User: The target is a Rho RNA-BD domain-containing protein from Alphaproteobacteria.

Target sequence: MNLQELKQKSPSELISQAEKLGIKNPSTLRKQEILFSILKKLADKNEQITGGGVLEVLQDGFGFLRAIESNYLPGPDDIYVSPSQIRKFGLRTGDSVEGEIRAPKDAERYFALLKVSQINFETPEKARNLKKHLII

Starting nanobody, numbered sequentially: QVQLQESGGGLVQSGGSLRLSCAASRNISLFISMGWYRQAPGNQRELVASITLDGRTYYVDSVKGRFTISRDIAENTVYLQMNSLNPEDTAVYYCKGFQYLDDEDYDYWGKGTQVTVSS

This is the structural model for those sequences.
Amino acid sequence: MNLQELKQKSPSELISQAEKLGIKNPSTLRKQEILFSILKKLADKNEQITGGGVLEVLQDGFGFLRAIESNYLPGPDDIYVSPSQIRKFGLRTGDSVEGEIRAPKDAERYFALLKVSQINFETPEKARNLKKHLII
Amino acid sequence: QVQLQESGGGLVQSGGSLRLSCAASRNISLFISMGWYRQAPGNQRELVASITLDGRTYYVDSVKGRFTISRDIAENTVYLQMNSLNPEDTAVYYCKGFQYLDDEDYDYWGKGTQVTVSS
């Protein structure tokens, strides 16, 4: 299940999907609450959650994948990217990143990037090789 | 590395108010979230309230409308304003900061402050 695809669904589509998953009274929930409940049920079924966005690296060395639908401004659906992931994959502000994510824990309230699947629409291995050729 | 220190606990009458403070030894913007937990004798530690880096808040149902979490980034401090206290709020209250570094979660805990609400 891809986060960005799920976010594009209408409230009625999200309510219908939540009902199929056994979520109680989804029509009483805000869109963001419905979204989190669906993702939690999918995680309980051990289903992969994917997502992405455009990286903004912050001065403390971690980053967020920002969404186009928020005009790349900070938002609740942003995906946290650790400093080690940024270093490991040579990520920079402005890179488009896709991968496996986990839903936020209640106290965290942010999605987190678990694995990188694509950087600028290429695999991590191919993206590193492309950058080498451009730098030569 | 980061040290968290709670203050503001004590004894208060039912219906009273307290304000807890959590001073951090470093910039609190290093945490993607901060929060307050409590533990009553014989119970597990439970989340009471949290605040994210972008200012979103969460409260457990039993404290909604009575407790308010806030922060002062310039002072590196997180607060819990507790109003309309009742004896069931009696617990040790802990401040927590959360970072996600490398594929691991790092939780930083304070030492706790006792809150006692008498009838």
């Amino acid at each position: 299940m891809n986060l960005q695809e799920l976010k594009q669904k209408s409230p009625s589509e999200l309510i219908s999907q939540a009902e199929k998953l056994g979520i109680k009274n989804p029509s009483t929930l805000r869109k963001q609450e419905i979204l989190f409940s669906i993702l939690k049920k999918l995680a309980d079924k051990n289903e992969q959650i994917t997502g992405g966005g455009v990286l903004e690296v912050l001065q403390d060395g971690f980053g967020f994948l920002r969404a186009i639908e928020s005009n790349y401004l900070p938002g609740p659906d942003d995906i946290y990217v650790s400093p080690s992931q940024i270093r490991k994959f040579g990520l920079r502000t402005g890179d488009s990143v896709e991968g496996e994510i986990r839903a936020p824990k209640d106290a965290e309230r942010y999605f987190a990037l678990l694995k990188v699947s694509q950087i600028n629409f290429e695999t991590p291995e191919k993206a590193r090789n492309l950058k080498k050729h451009l730098i030569i | 590395q980061v040290q968290l220190q709670e203050s503001g606990g004590g004894l208060v009458q039912s219906g009273g108010s307290l304000r807890l403070s959590c001073a951090a030894s470093r910039n609190i913007s290093l945490f993607i979230s901060m929060g307050w937990y409590r533990q009553a004798p014989g119970n597990q530690r439970e989340l009471v309230a949290s605040i994210t880096l972008d200012g979103r808040t969460y409260y457990v149902d039993s404290v909604k409308g009575r407790f308010t979490i806030s922060r002062d980034i310039a002072e590196n401090t997180v607060y819990l304003q507790m109003n309309s206290l009742n004896p069931e709020d009696t617990a040790v209250y802990y401040c927590k900061g959360f970072q996600y570094l490398d594929d691991e979660d790092y939780d930083y805990w304070g030492k706790g402050t006792q809150v006692t609400v008498s009838s």

Advisor: All structures and outcomes here come from computation, not from measured binding.

User: Should I expect p.Ser29Gly + p.Tyr58Asp in the nanobody to leave binding intact, or change it?

Advisor: Change it, for the worse, by prediction. Originally, Ser29 in CDR1 grazes the target's Asp60 and Phe62, while Tyr58 in CDR2 rests against target Arg109. The variant cannot be placed reliably, so contacts offer no explanation, though removing that ring may matter.

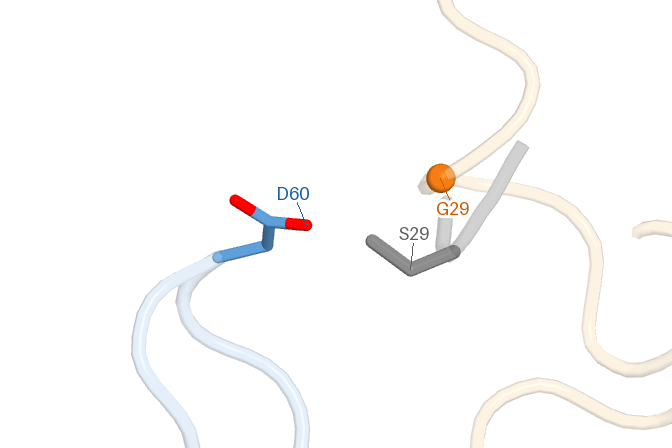
Close-up of p.Ser29Gly near target Asp60, with the old side chain gray, the new orange and target residues blue. These views use one predicted model apiece and draw its polar contacts as dashes; some don't hold up in repeat predictions, and the text doesn't count them.

User: I need a binder at least as good as the starting one. Does p.Asp54Glu + p.Leu101Asp clear that bar?

Advisor: Yes, it is predicted to surpass it by far. In CDR2, Glu54 keeps aspartate's hydrogen bonds to target Tyr110, and its longer side chain adds a salt bridge with Arg66 and contact with Phe64 and Pro74, despite nearby Asp78's like charge. In CDR3, Leu101 only touched target Pro83; Asp101 also hydrogen-bonds to Ser82 and Ser84. Carboxylates appear to suit both sites, though the credit cannot be divided. Both mutations carry forward.

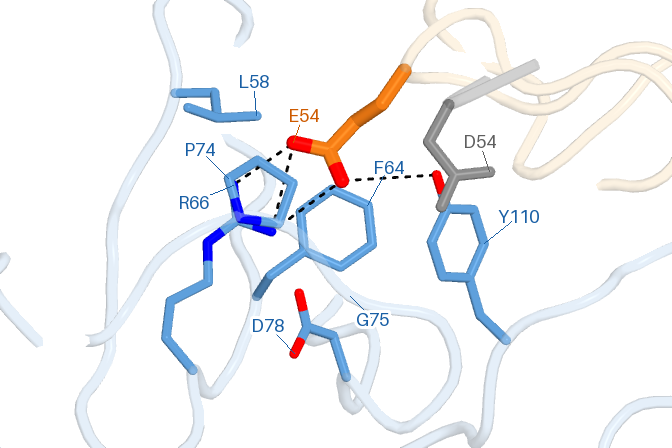
Close-up of p.Asp54Glu with target Phe64, Arg66, Pro74, Asp78 and Tyr110.

User: I'm worried p.Ser29Tyr + p.Asp101Val might wreck binding. Should I be?

Advisor: Yes, predicted binding is far worse than for the best design so far. Tyr29 still touches target Asp60 but lacks the hydrogen bond Ser29 makes there in that design. Valine's side chain cannot replace Asp101's bonds to target Ser82 and Ser84, and the nanobody shifts position. These polar links probably help anchor it.

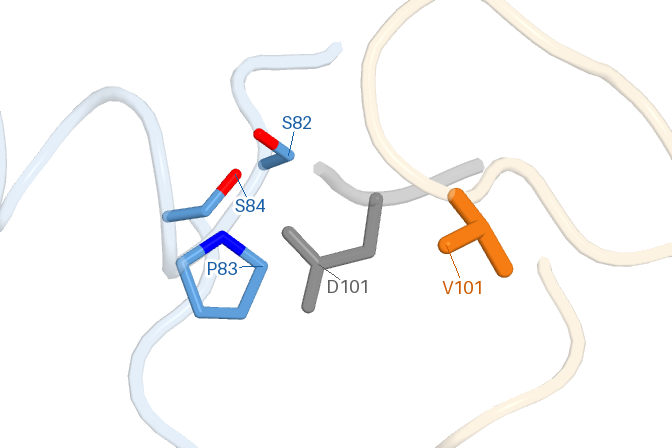
Close-up of p.Asp101Val with target Ser82, Pro83 and Ser84.

User: Would p.Arg56Leu + p.Asp105Ser preserve binding or alter it?

Advisor: Alter it, with a predicted decline. Arg56 in CDR2 only skims the target, and leucine finds no lasting partner. In CDR3, Asp105's salt bridges with target Arg102 and Lys105 become hydrogen bonds from neutral serine. That basic pair likely prefers an opposite charge.

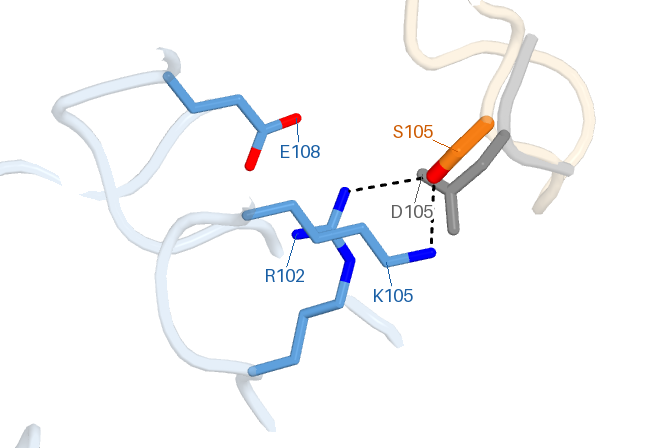
Close-up of p.Asp105Ser with target Arg102, Lys105 and Glu108.

User: Does p.Tyr58Glu + p.Asp105Val at least equal the best design so far?

Advisor: No, it is predicted to fall far short. It removes both the ring beside target Arg109 and the charge facing target Arg102 and Lys105. Glutamate could in principle pair with arginine, but the modelled complex is too uncertain to show any new contacts.

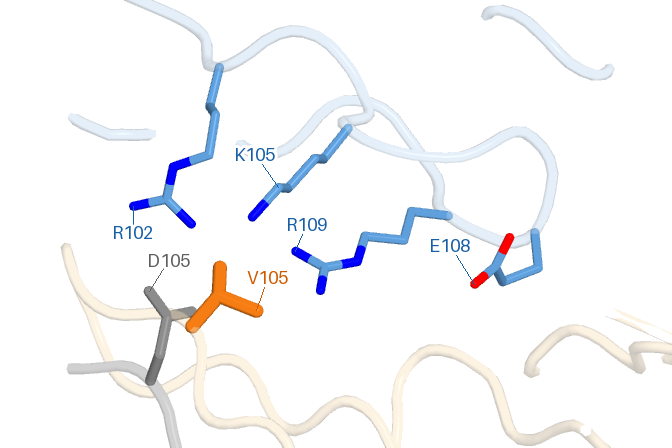
Close-up of p.Asp105Val with target Arg102, Lys105, Glu108 and Arg109.

User: Should I worry about p.Asn27Glu + p.Asp102Asn?

Advisor: No, predicted binding stays about the same. Asn27 in CDR1 hardly reaches target Asp60, and glutamate makes no persistent contact. Binder residue 102 in CDR3 bonds to target Ser84 through its own backbone, which asparagine does too, so its charge looks dispensable. Neither mutation is kept.

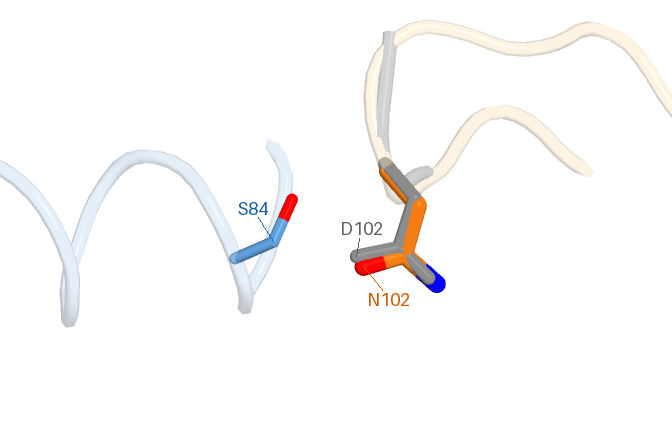
Close-up of p.Asp102Asn with target Ser84.

User: Should I expect p.Thr52Leu + p.Asp101Phe to change binding?

Advisor: Yes, it is predicted to weaken. Thr52 in CDR2 touches target Arg109 and hydrogen-bonds to Tyr110. Leucine, lacking a hydroxyl, only leans against Glu108 and Tyr110, and binder Glu54 also loses a bond to Tyr110. Phe101 gives up aspartate's bonds to the target serines. Both sites seem to need hydrogen bonding more than bulk.

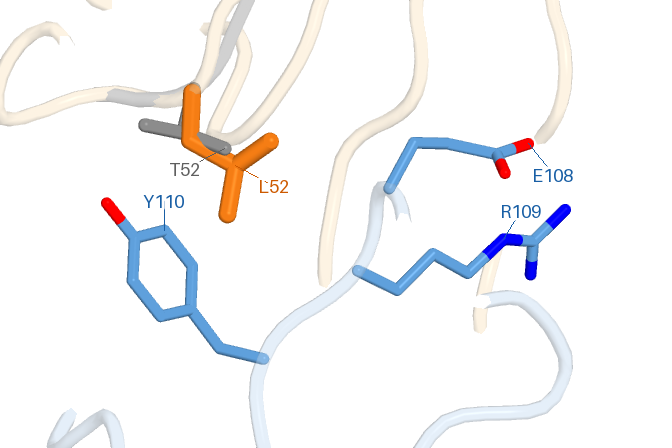
Close-up of p.Thr52Leu with target Glu108, Arg109 and Tyr110.

User: Is p.Ile32Val + p.Glu54Tyr as good as the best design so far?

Advisor: No, it is predicted to be far worse. Ile32 in CDR1 nestles against target Tyr80, Glu108 and Tyr110, and valine is shorter. Tyrosine cannot reproduce Glu54's salt bridge with target Arg66. Either could hurt, but no trustworthy arrangement emerges to show which.

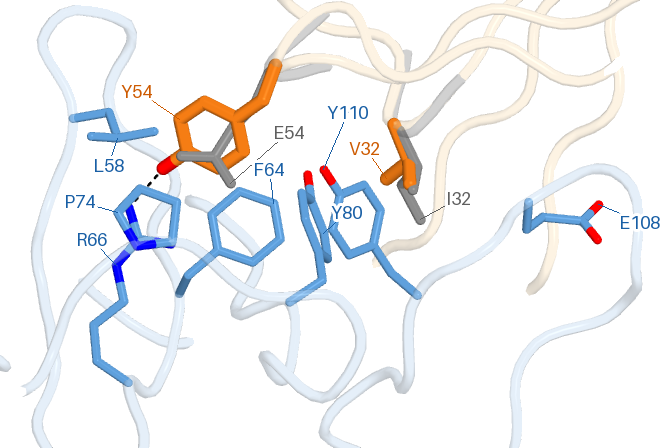
Close-up of p.Glu54Tyr and p.Ile32Val with target Phe64, Arg66, Tyr80, Glu108 and Tyr110.

User: Could p.Leu30Tyr + p.Asp101Met damage binding?

Advisor: Yes, binding is expected to worsen. Position 30 in CDR1 has no stable contact here as leucine or tyrosine. Met101 loses aspartate's hold on target Ser82, Pro83 and Ser84. Like valine and phenylalanine, it fails to engage them, suggesting that this spot favors a polar hydrogen-bond acceptor.

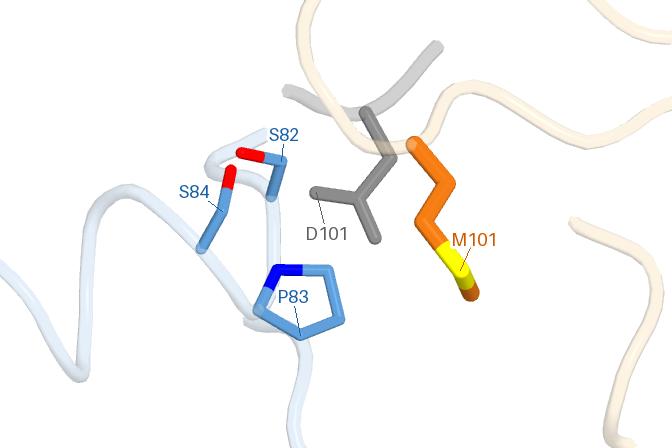
Close-up of p.Asp101Met with target Ser82, Pro83 and Ser84.

User: Will p.Leu53Ile + p.Tyr100Gln leave binding intact?

Advisor: No, it is predicted to drop. In CDR2, Ile53 keeps leucine's contacts with target Phe62 and Phe64 but not Tyr80. In CDR3, Tyr100 lies against target Tyr80, Ser82, Ala112 and Leu114 and hydrogen-bonds to Leu113's backbone. Glutamine holds only Tyr80, so the missing ring is a plausible cause.

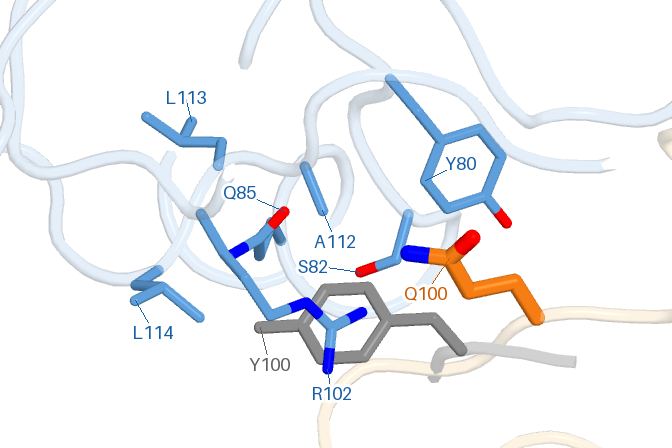
Close-up of p.Tyr100Gln with target Tyr80, Ser82, Ala112, Leu113 and Leu114.

User: Does p.Ser33Phe + p.Leu53Ile measure up to the best design so far?

Advisor: Yes, and it is predicted to surpass it. In CDR1, Ser33 touched target Glu108 and hydrogen-bonded to Ala107's backbone; Phe33 gives up the bond but lays its ring against both residues. Ile53 stays with target Phe62 and Phe64 and exchanges Tyr80 for Tyr110, while binder Leu30 now reaches target Asp60. A closer nonpolar fit may explain the gain, though neither mutation is isolated. Both carry forward.

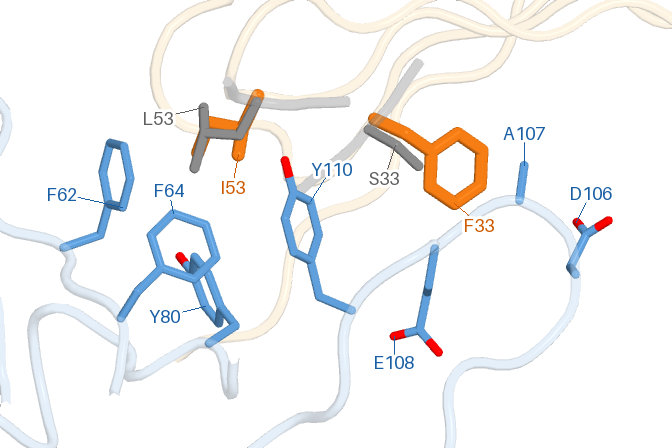
Close-up of p.Leu53Ile and p.Ser33Phe with target Phe62, Phe64, Tyr80, Ala107, Glu108 and Tyr110.

User: I'm worried about p.Ser50Arg + p.Phe98Val. Should I be?

Advisor: Yes, predicted binding worsens sharply. Ser50 in CDR2 just brushes target Ala107 and Arg109; arginine reaches Glu108 but forms no salt bridge. In CDR3, Phe98 rested on Glu108, whereas valine meets Arg109. The nanobody shifts and its Phe33 leaves target Ala107, suggesting a disturbed fit around this loop.

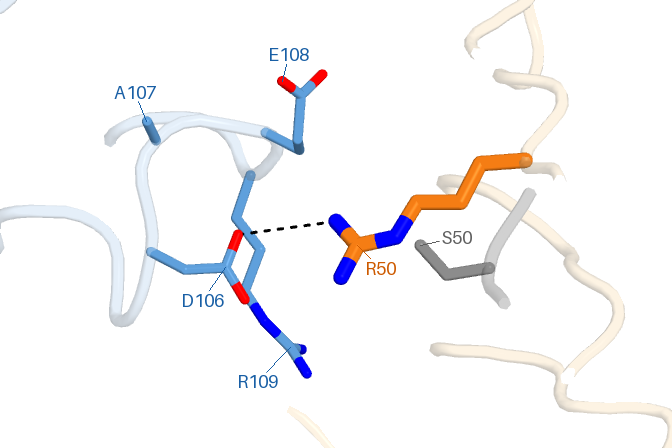
Close-up of p.Ser50Arg with target Asp106, Ala107, Glu108 and Arg109.

User: Should I expect p.Tyr100Gln + p.Asp103Gln to make a difference?

Advisor: Yes, a large predicted loss. Gln100 keeps target Tyr80 and Ala112 but swaps tyrosine's bond to Leu113 for one to Arg102. Asp103 in CDR3 was marginal, and its replacement holds nothing. Several CDR1 contacts also disappear, so Tyr100 may help seat the wider interface.

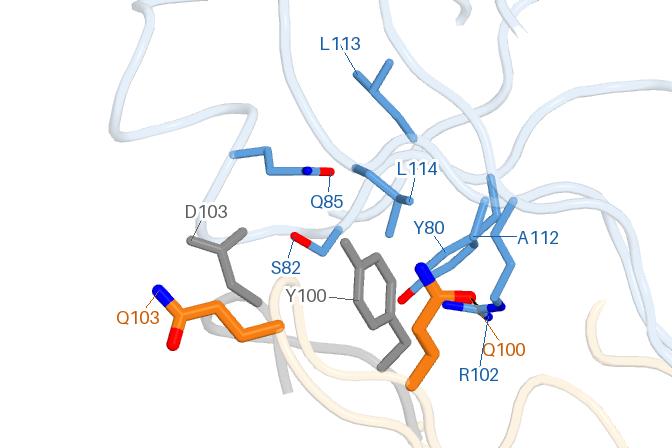
Close-up of p.Tyr100Gln and p.Asp103Gln with target Tyr80, Arg102, Ala112 and Leu113.

User: Does p.Arg56Ser + p.Tyr100Asn match the best design so far?

Advisor: No, it is predicted to trail far behind. Position 56 contributes little as either residue. Asn100 touches target Tyr80 and bonds to it through its backbone, but loses Ala112 and Leu113, probably because it is too short to span them.

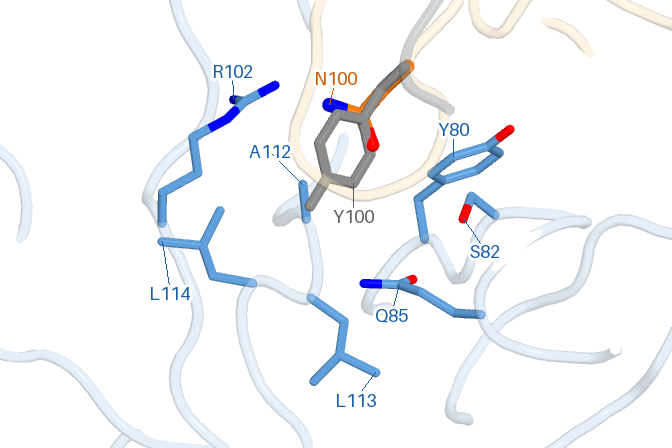
Close-up of p.Tyr100Asn with target Tyr80, Ala112 and Leu113.

User: Might p.Phe33Arg + p.Lys96Ile wreck binding?

Advisor: Yes, it is predicted to be much weaker. Arg33 touches target Glu108 and Arg109 without a salt bridge and gives up phenylalanine's contact with Ala107. In CDR3, Ile96 loses lysine's salt bridge with target Asp106. Both changes plausibly loosen the grip on this loop.

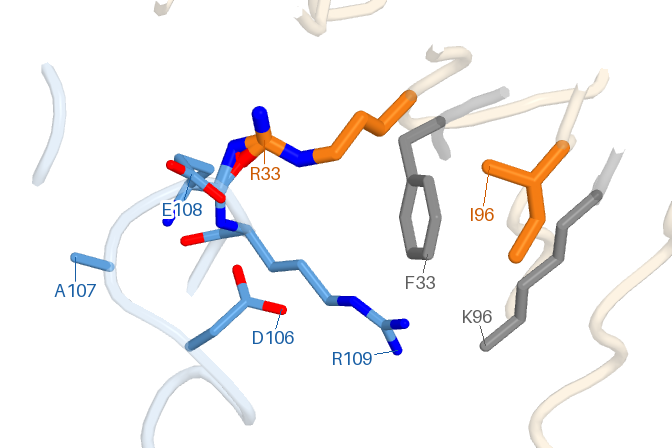
Close-up of p.Phe33Arg and p.Lys96Ile with target Asp106, Ala107, Glu108 and Arg109.

User: Does p.Ile32Val + p.Tyr100Ile keep binding or change it?

Advisor: It changes it, much for the worse in the predictions. Val32 keeps target Tyr80 and Tyr110 but loses Glu108. Ile100 keeps target Tyr80 and Ala112 but lacks the bond to Leu113, and neighboring binder Asp101 loses its bond to target Ser82. Nonpolar contact alone seems insufficient at position 100.

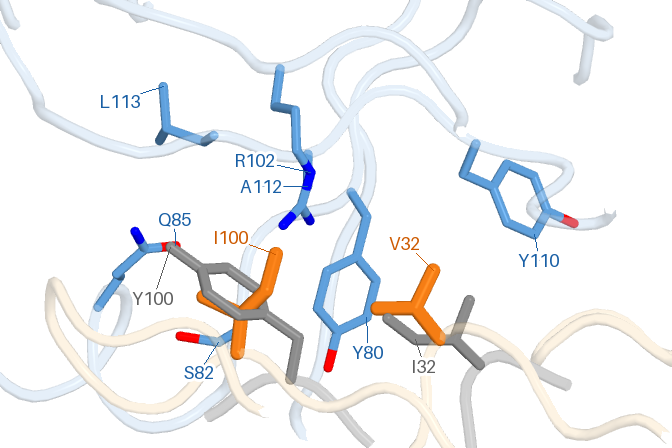
Close-up of p.Tyr100Ile and p.Ile32Val with target Tyr80, Tyr110, Ala112 and Leu113.

User: Would p.Ser29Thr + p.Tyr100Lys be at least as good as the best design so far?

Advisor: No, it is predicted to be far poorer. Threonine retains a hydroxyl like the one Ser29 offers target Asp60, while lysine replaces the ring over target Tyr80 and Ala112 with a flexible, charged chain. That looks the harsher change, but the variant's placement is too uncertain to confirm it.

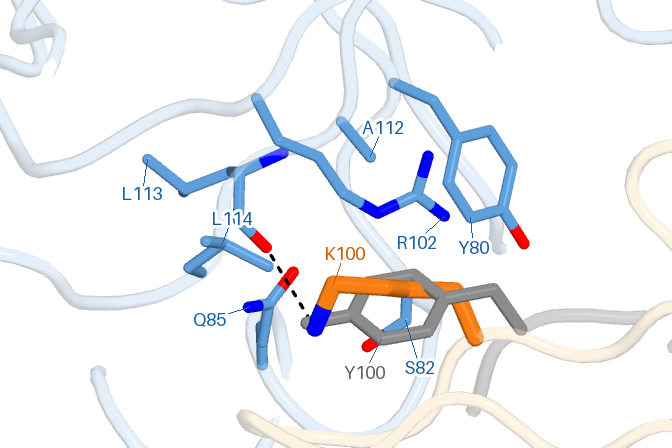
Close-up of p.Tyr100Lys with target Tyr80, Arg102, Ala112 and Leu113.

User: Should p.Thr52Lys + p.Glu54Ile concern me?

Advisor: Yes, predicted binding deteriorates greatly. Lysine puts a positive charge where Thr52 touches target Arg109 and bonds to Tyr110, and isoleucine removes the carboxylate paired with target Arg66. Repulsion and a lost salt bridge are reasonable guesses, with no dependable structure to check them against.

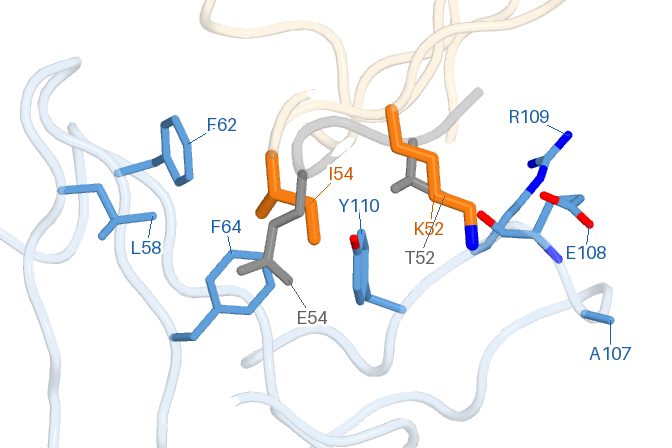
Close-up of p.Glu54Ile and p.Thr52Lys with target Phe64, Arg109 and Tyr110.

User: Which design is best overall, and what does this target want?

Advisor: The best carries p.Ser33Phe + p.Leu53Ile + p.Asp54Glu + p.Leu101Asp. It is predicted to bind far better than the start, with moderate confidence in the modelled interface.

Its sequence: QVQLQESGGGLVQSGGSLRLSCAASRNISLFIFMGWYRQAPGNQRELVASITIEGRTYYVDSVKGRFTISRDIAENTVYLQMNSLNPEDTAVYYCKGFQYDDDEDYDYWGKGTQVTVSS

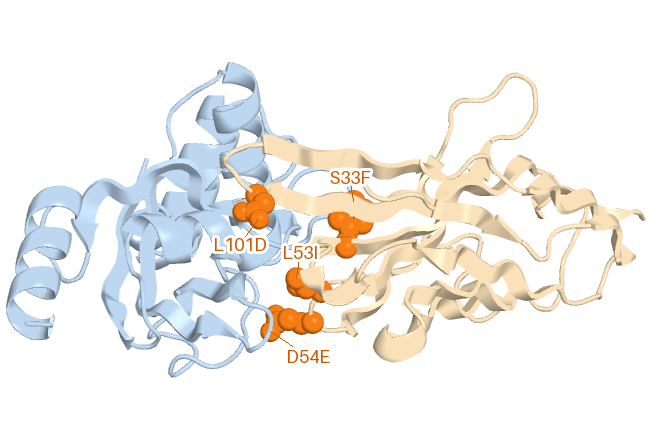
The whole final complex, with the target pale blue, the binder pale orange and side chains that differ from the start as orange spheres.

The predictions favor well-placed charges: binder Glu54 for target Arg66 and Tyr110, Asp101 for the target's Ser82 and Ser84, Asp105 for its Arg102 and Lys105, and Lys96 for its Asp106. They favor nonpolar binder residues at 32 and 53 against the target's aromatic rings, and aromatics at 33, 58 and 98 along its Ala107 to Arg109 loop. Binder Tyr100 supplies both a ring for target Tyr80 and Ala112 and a hydrogen bond to Leu113, while small hydroxyl side chains at 29 and 52 suit target Asp60 and Tyr110.

Binder positions 27 and 102 look tolerant. Since mutations came in pairs, individual preferences remain inferences, but the predictions argue against replacing Tyr100, putting hydrophobic residues at 101, removing the charge at 54 or 105, or introducing long basic side chains at 33, 50 or 52.